Editing a minibinder against Pseudoalteromonas isonitrile hydratase

Target, isonitrile hydratase from Pseudoalteromonas (possibly one domain of it): MEVGIFIYDGAECLDFCGPFEVFNTAKRFIETPINVSLVAPSHVPVTSRGGMSVNPHYSIYSHPKFDLLIVVGGLHHQICGDHNVLNWLAETANHTSQCASVCTGVFLYAEAGLIDGKRVTTHWQDIDDLREQYPSLEVVEDVRFVMDQNFTSSAGISAGIDMSLELVKKRFGQSVARKTATQMDYDWPRS

Starting design, a 64-residue minibinder: MTDQELREQAAANRTEARQTKLWLAIQGLIETPEGQEIYEYVRALFRAANALDEEVKRQEAARQ

Co-folded model of the target and the binder:
């Protein structure tokens, strides 16, 4: 399984570290490999919202094919206007069987025109903006994540861990997801 | 106004809203008090565009 996590300058640390840790932990309990990679607009380091310097594994110009693409939130407004990123996201998502967002990462998928009419969520502060800016979306409040076929979106920050455990369950079954949550010492519903 | 004129005004409002929002982001102003005042104008443009789309739906429904 190839998991790509898209990060950019201003990305929320736990938005990418949460899913990164979940999938890296899950691989301890399965026979097949999981590769988890950070993908950025270029090969240069990304500065997170909190000021952490992060070296990406790949750029949008050169990476393996993904089975799961996760787009994270943070200070998303500028990256949502980057045509190179939006074009890459549209092409990559069309060849990816499962797509997901954490926090405001859903705004990138919406701006790329990839999720029209889908049931989605975002961070509680951004619900009204998402609904108003993308009126075709069915925006759901007061949930940690929403699955709509091949697209899953989570609420803020720590909700990305809940979502990632649910994606582990979907791919590898409840036993693997429960073992993963237990190993992480994470209080996961139905664990 | 005709359905086409309403749709064109809604598109113009959304174009201005997206351009203004991007400019605020590039300038690093989104999180500032001054930038948030301008962002309220961005929100108002989206709301106006959505209201124009709803008026088109009402006019189309009234013709059936």
């Amino acid at each position: 399984m190839e998991v790509g996590i898209f990060i950019y300058d201003g990305a929320e640390c736990l938005d990418f570290c949460g899913p990164f840790e979940v999938f890296n932990t899950a691989k301890r309990f399965i026979e097949t490999p999981i590769n988890v990679s950070l993908v950025a607009p270029s090969h240069v380091p990304v500065t997170s919202r909190g000021g952490m310097s992060v070296n990406p594994h790949y750029s949008i110009y050169s990476h393996p094919k993904f089975d799961l693409l996760i787009v994270v939130g943070g200070l998303h407004h500028q990256i949502c206007g980057d045509h190179n990123v939006l074009n890459w996201l549209a092409e990559t998502a069309n060849h990816t069987s499962q797509c997901a967002s954490v926090c405001t990462g859903v705004f990138l998928y919406a701006e790329a025109g990839l999720i029209d009419g889908k049931r989605v969520t975002t961070h509680w502060q951004d619900i009204d903006d998402l609904r108003e800016q993308y009126p075709s979306l069915e925006v759901v409040e007061d949930v940690r994540f929403v699955m709509d076929q091949n697209f899953t979106s989570s609420a803020g920050i720590s909700a990305g861990i809940d979502m990632s455990l649910e994606l582990v369950k979907k791919r590898f079954g409840q036993s693997v997801a429960r073992k993963t949550a237990t190993q992480m010492d994470y209080d996961w519903p139905r664990s | 106004m005709t359905d086409q004129e309403l749709r064109e005004q809604a598109a113009a409002n959304r174009t201005e809203a997206r351009q203004t929002k991007l400019w605020l982001a590039i300038q690093g102003l989104i999180e500032t008090p001054e930038g948030q005042e301008i962002y309220e104008y961005v929100r108002a443009l989206f709301r106006a565009a959505n209201a124009l789309d709803e008026e088109v739906k009402r006019q189309e429904a009234a013709r059936q």

The site comprised the target's helical residues H77, Q78, C80, G81, E111, D129, E132 and Q133, along with loop residues L75, Y134 and P135. All structures and binding outcomes here are model predictions, and experiments could show something different.

On the binder's first helix, R18 formed a salt bridge with target E111 and a hydrogen bond to the Q133 backbone, and K21 also hydrogen-bonded to Q133. Binder L22 rested on G81, A25 on H77 and Q78, and I26 on Q78, while I30 in the following loop lay against H77. On the second helix, Y39 touched H77 and hydrogen-bonded to Q133, and F46 sat against Q133. Binder R43 and R47 paired with D129 and E132, respectively, and N50 hydrogen-bonded to the E132 backbone while touching P135. Each trial edited the best design so far, called the baseline, which at first was this starting design.

Trial 1 logged R to Q at position 43, on the binder's second helix. Predicted affinity for the target worsened. The salt bridge from R43 to target D129 gave way to hydrogen bonds from Q43 to D129, E132 and Q133. The glutamine also lay against Q133, and binder Y39 gained contact with D129. Neutral hydrogen bonds apparently could not replace a positive charge on this acidic patch. R43 was kept.

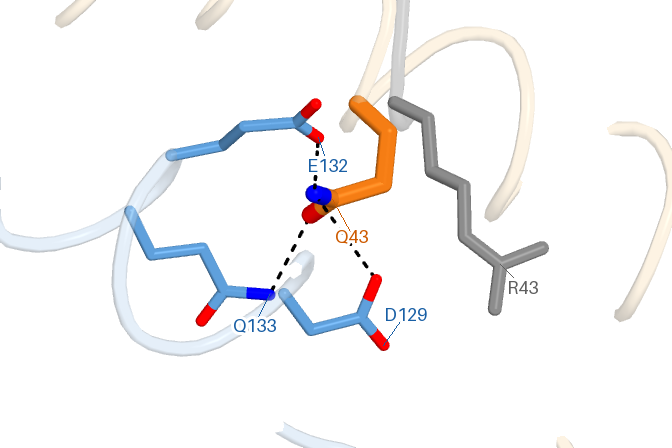
R to Q at binder position 43, with the old side chain in gray, the new one in orange, and target D129, E132 and Q133 in blue. Dashes in these pictures mark polar contacts in a single prediction; only those that persist from model to model count as bonds in the text.

Trial 2 changed K to E at position 21, on the first helix. Next to the baseline, the variant was predicted to bind far worse. K21 had hydrogen-bonded to target Q133, but the variant could not be placed reliably, so its contacts were unknown. A plausible cause was the negative charge brought to a site that already held several acids. The edit was dropped.

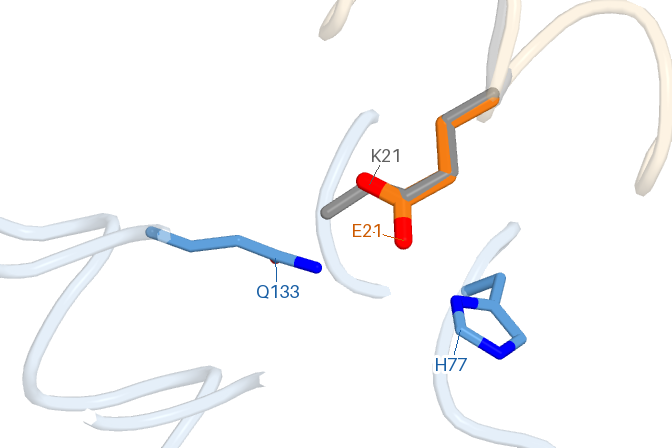
K to E at position 21 near target H77 and Q133, with the variant overlaid on the earlier design's pose.

Trial 3 checked two edits in silico, I to R at position 26 on the first helix and I to V at position 30 in the loop; the pair looked like an upgrade. I26 had rested on target Q78, whereas R26 only grazed G81. V30, one carbon smaller than isoleucine, kept the contact with H77. These contacts did not explain the gain, and neither edit could be credited alone. Both entered the baseline.

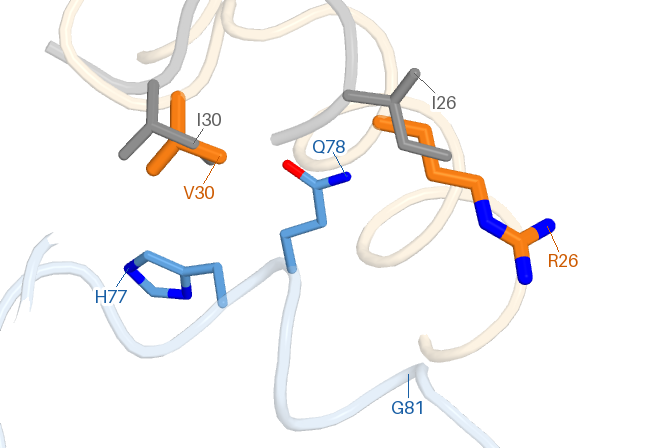
I to R at position 26 and I to V at position 30, with target H77, Q78 and G81.

Trial 4 combined K to T at position 21 with D to E at position 53, on the second helix. Predicted binding after these edits was essentially unchanged. T21 traded the lysine's hydrogen bond to target Q133 for contact with H77, and E53 just reached P135, where D53 had had no lasting partner. Binder R18 lost its bond to the Q133 backbone but settled against E111, and L22 and R26 met Q78. The K21 hydrogen bond thus seemed replaceable, which pointed to the added acid as the trouble in trial 2. Neither edit was kept.

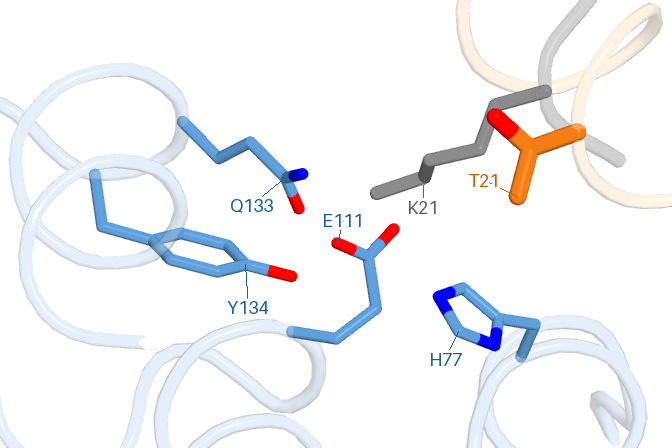
K to T at position 21, with target H77, E111, Q133 and Y134.

Trial 5 logged K to T at position 21 again, now with Y to M at position 39 on the second helix. Computed affinity stayed about level. T21 again left target Q133 for H77. Methionine, lacking the tyrosine's ring and hydroxyl, only brushed H77 and made no hydrogen bond to Q133. Binder V30 also lost H77, and R18 lost the Q133 backbone. New contacts from L22 and R26 to Q78, and from F46 to E132, may have offset those losses. The baseline stood.

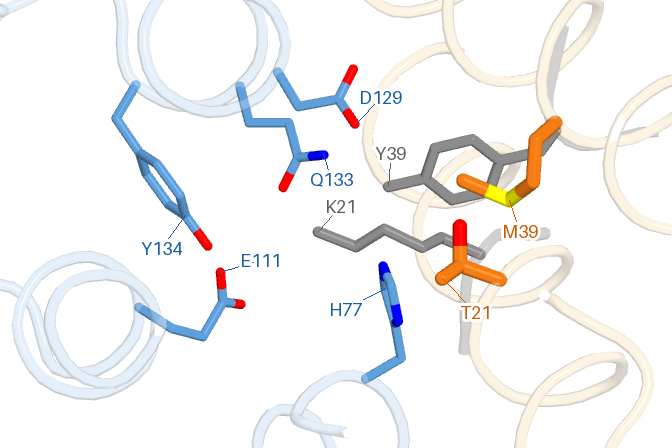
Y to M at position 39 and K to T at position 21, with target H77, E111, D129, Q133 and Y134.

Trial 6 changed R to Q at position 18, on the first helix. Compared with the baseline, the variant was expected to bind about equally well. In that baseline R18 hydrogen-bonded to the backbone of target Q133; Q18 bonded to E111 instead. Binder K21 gained a salt bridge with E111 and a hydrogen bond to Y134, while A25 came away from H77 and Q78. The neighboring lysine may have made up for the missing charge. R18 stayed.

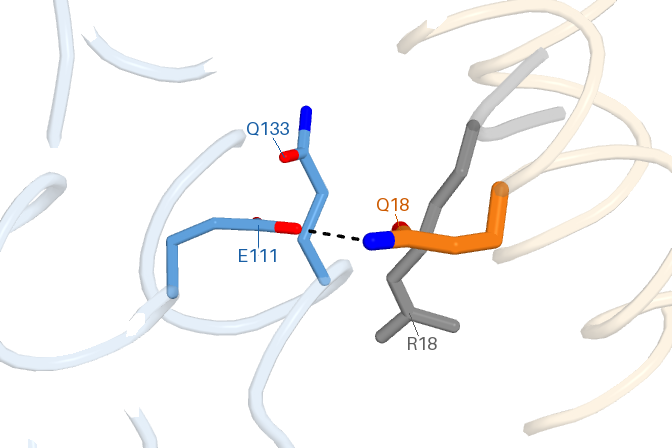
R to Q at position 18, with target E111 and Q133.

Trial 7 checked L to F at position 22 on the first helix together with N to E at position 50 on the second; in silico, this looked like a large downgrade. L22 had only skimmed target G81, while F22 lay against H77, C80, G81 and E111. E50 lost the asparagine's hydrogen bond to the E132 backbone and found no stable partner. The binder shifted, bringing R14 onto P135 and R18 onto Q133 and Y134, while V30 left H77 and Y39 left both H77 and Q133. Glutamate cannot donate a hydrogen bond as an amide does and might have been repelled by E132, but this trial could not separate the edits. The pair was dropped.

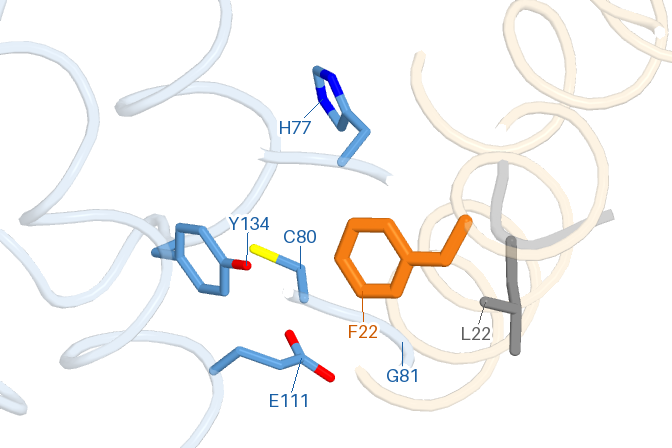
L to F at position 22, with target H77, C80, G81, E111 and Y134.

Trial 8 tried L to E at position 22. Modelled binding after the edit was reduced. In place of the leucine's light touch on target G81, E22 put a negative charge close to E111. Binder K21 gained a salt bridge with E111, but A25 lost H77. Repulsion between the two acids was the likely cost, and the edit was not kept.

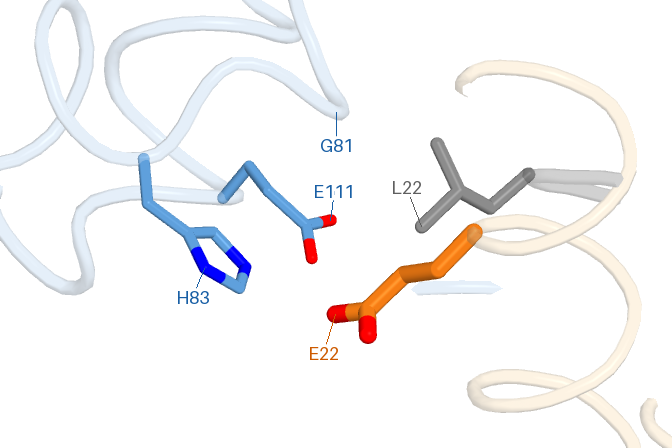
L to E at position 22, with target G81, H83 and E111.

Trial 9 logged R to E at position 14 on the first helix and F to V at position 46 on the second. Predicted affinity fell sharply. R14 had made only marginal contact with target P135, and F46 had rested on Q133. No dependable placement emerged for the variant. Either the charge reversal or the loss of the ring could have been responsible, and both edits were discarded.

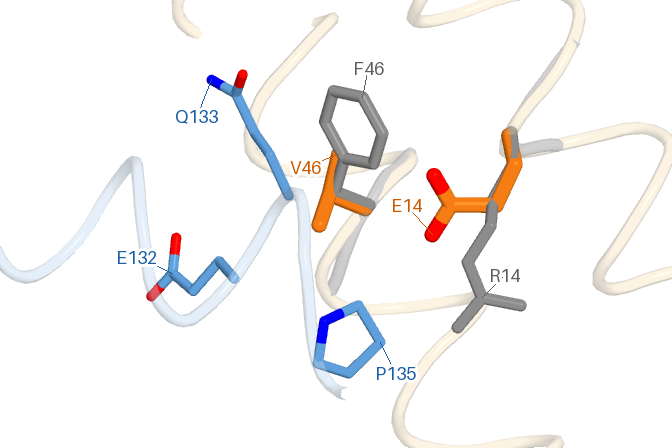
R to E at position 14 and F to V at position 46 near target E132, Q133 and P135, with the variant overlaid on the earlier design's pose.

Trial 10 changed F to S at position 46 alone. Against the baseline, the variant was predicted to bind much worse. The phenylalanine's contact with target Q133 had no counterpart to inspect, because the binder's position again became uncertain. This time the loss belonged to position 46, suggesting that a small polar side chain could not supply the broad surface of the ring. F46 was retained.

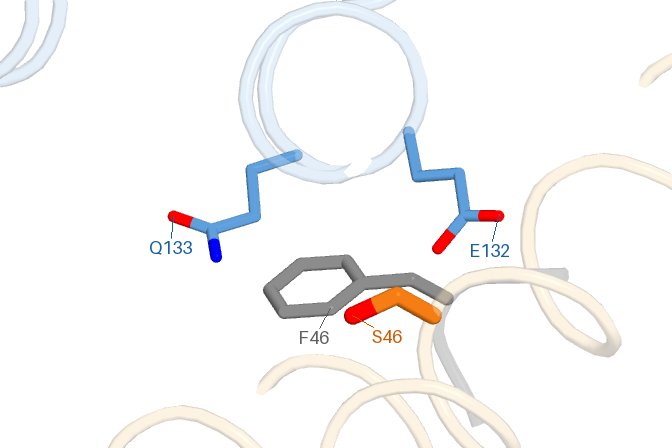
F to S at position 46, with target E132 and Q133.

Trial 11 checked E to L at position 31 in the loop with F to M at position 46; the computed result looked like a steep downgrade. E31 had lain against target L75 and F46 against Q133, and the variant gave no trustworthy arrangement. The loop edit may have contributed. Still, valine, serine and methionine at position 46 had each accompanied a large loss, consistent with a need for a flat aromatic side chain rather than just a hydrophobic one. Neither edit went forward.

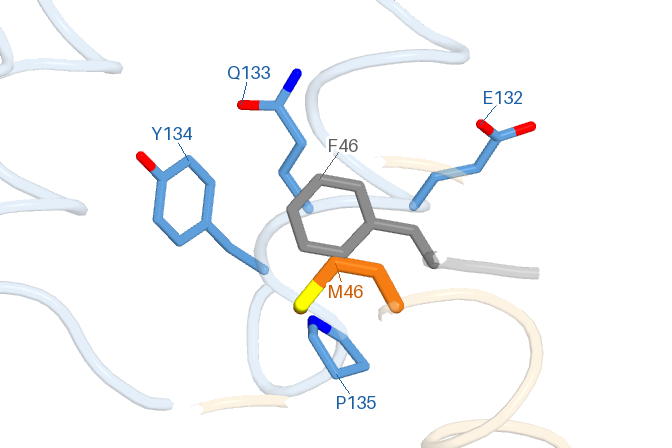
F to M at position 46, with target E132, Q133, Y134 and P135.

Trial 12 tried L to F at position 22 by itself. Predicted binding after the edit improved. Where leucine had hardly reached target G81, the ring covered C80, G81 and E111, although binder R18 lost its hydrogen bond to the Q133 backbone. Glycine has no side chain, so G81 probably left room that the larger residue filled. The result also implicated N to E at position 50, alone or through its pairing with F22, in the loss in trial 7. F22 joined the baseline.

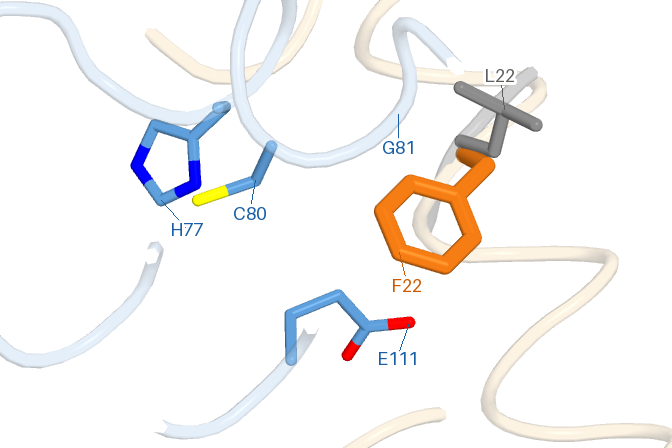
L to F at position 22, with target H77, C80, G81 and E111.

Trial 13 logged R to M at position 18 and A to L at position 25, both on the first helix. Modelled affinity worsened greatly. R18 had a salt bridge with target E111 in this baseline, and M18 made only faint contact there. L25 touched H77 as alanine had, but binder F22 lost C80 and E31 lost L75. Methionine offered E111 neither a charge nor the hydrogen bond that glutamine had, and the bulkier leucine may have pushed the helix outward. The two effects could not be separated, and both edits were dropped.

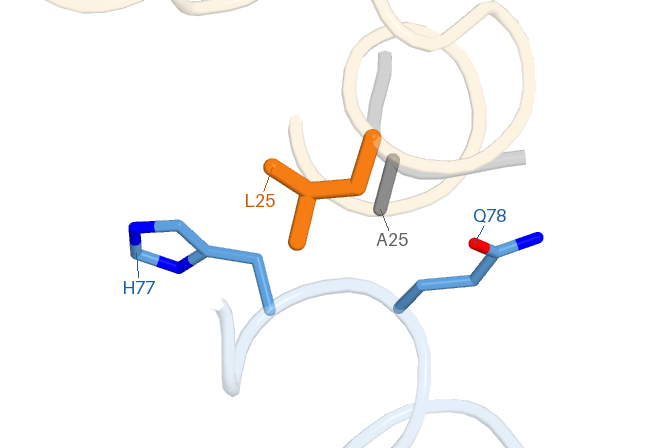
A to L at position 25, with target H77 and Q78.

Trial 14 changed R to E at position 47, on the second helix. Next to the baseline, the variant was expected to bind far worse. R47 had lain along target E132 and formed a salt bridge with it; E47 held no persistent contact. The binder moved, with R14 reaching P135 and R18 reaching Q133, while V30 lost H77, E31 lost L75 and Y39 lost its bond to Q133. Turning attraction into repulsion probably unseated the wider interface. R47 was kept.

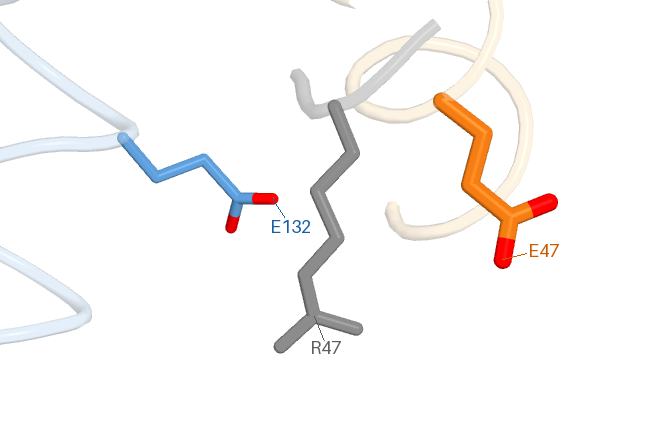
R to E at position 47, with target E132.

Trial 15 checked V to T at position 30 in silico; it looked like a wash. Threonine, similar to valine in size and branching, kept the contact with target H77, and binder E31 gained a hydrogen bond to H77. The loop position seemed able to accept a hydroxyl when its shape was preserved. V30 stayed.

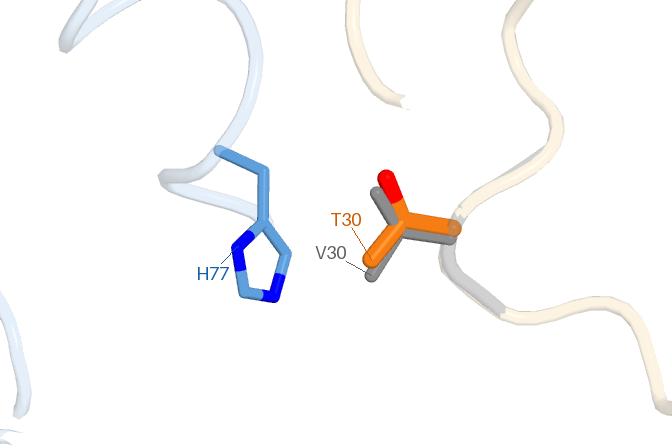
V to T at position 30, with target H77.

The best design overall came from trial 12 and carried L to F at position 22, I to R at position 26 and I to V at position 30. It was predicted to bind far better than the starting design, with a confidently modelled interface.

Final design: MTDQELREQAAANRTEARQTKFWLARQGLVETPEGQEIYEYVRALFRAANALDEEVKRQEAARQ

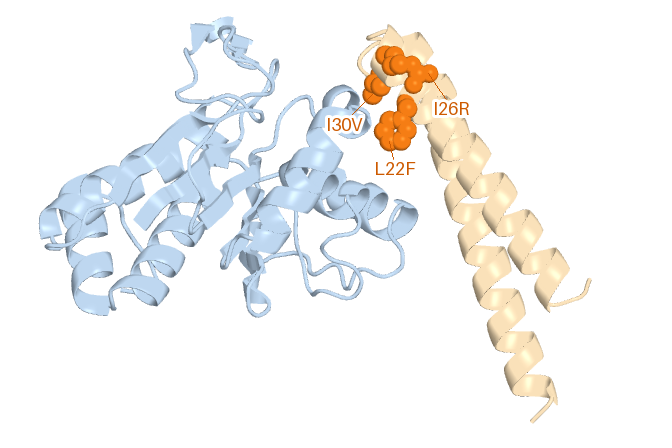
The whole final complex, with the target in pale blue, the binder in pale orange, and side chains that differ from the start as orange spheres.

For this target, the predictions favored aromatic rings at binder position 22, over target C80, G81 and E111, and at position 46, against Q133. They favored arginines at 43 and 47 to pair with D129 and E132, and apparently a hydrogen-bond donor such as asparagine at 50 for the E132 backbone. Near E111, arginine or glutamine served at position 18. Around H77, the best design had a small alanine at 25 and valine at 30, where threonine did about as well. Its R26 was tested only together with V30 and had no clear interface role. The hydrogen bonds from K21 and Y39 to Q133 appeared replaceable when other contacts formed.

The predictions argued against acids at binder positions 21, 22 and 47, and probably 50, on a face that met so much negative charge. They also argued against removing the ring at 46, neutralizing R43, or combining methionine at 18 with leucine at 25.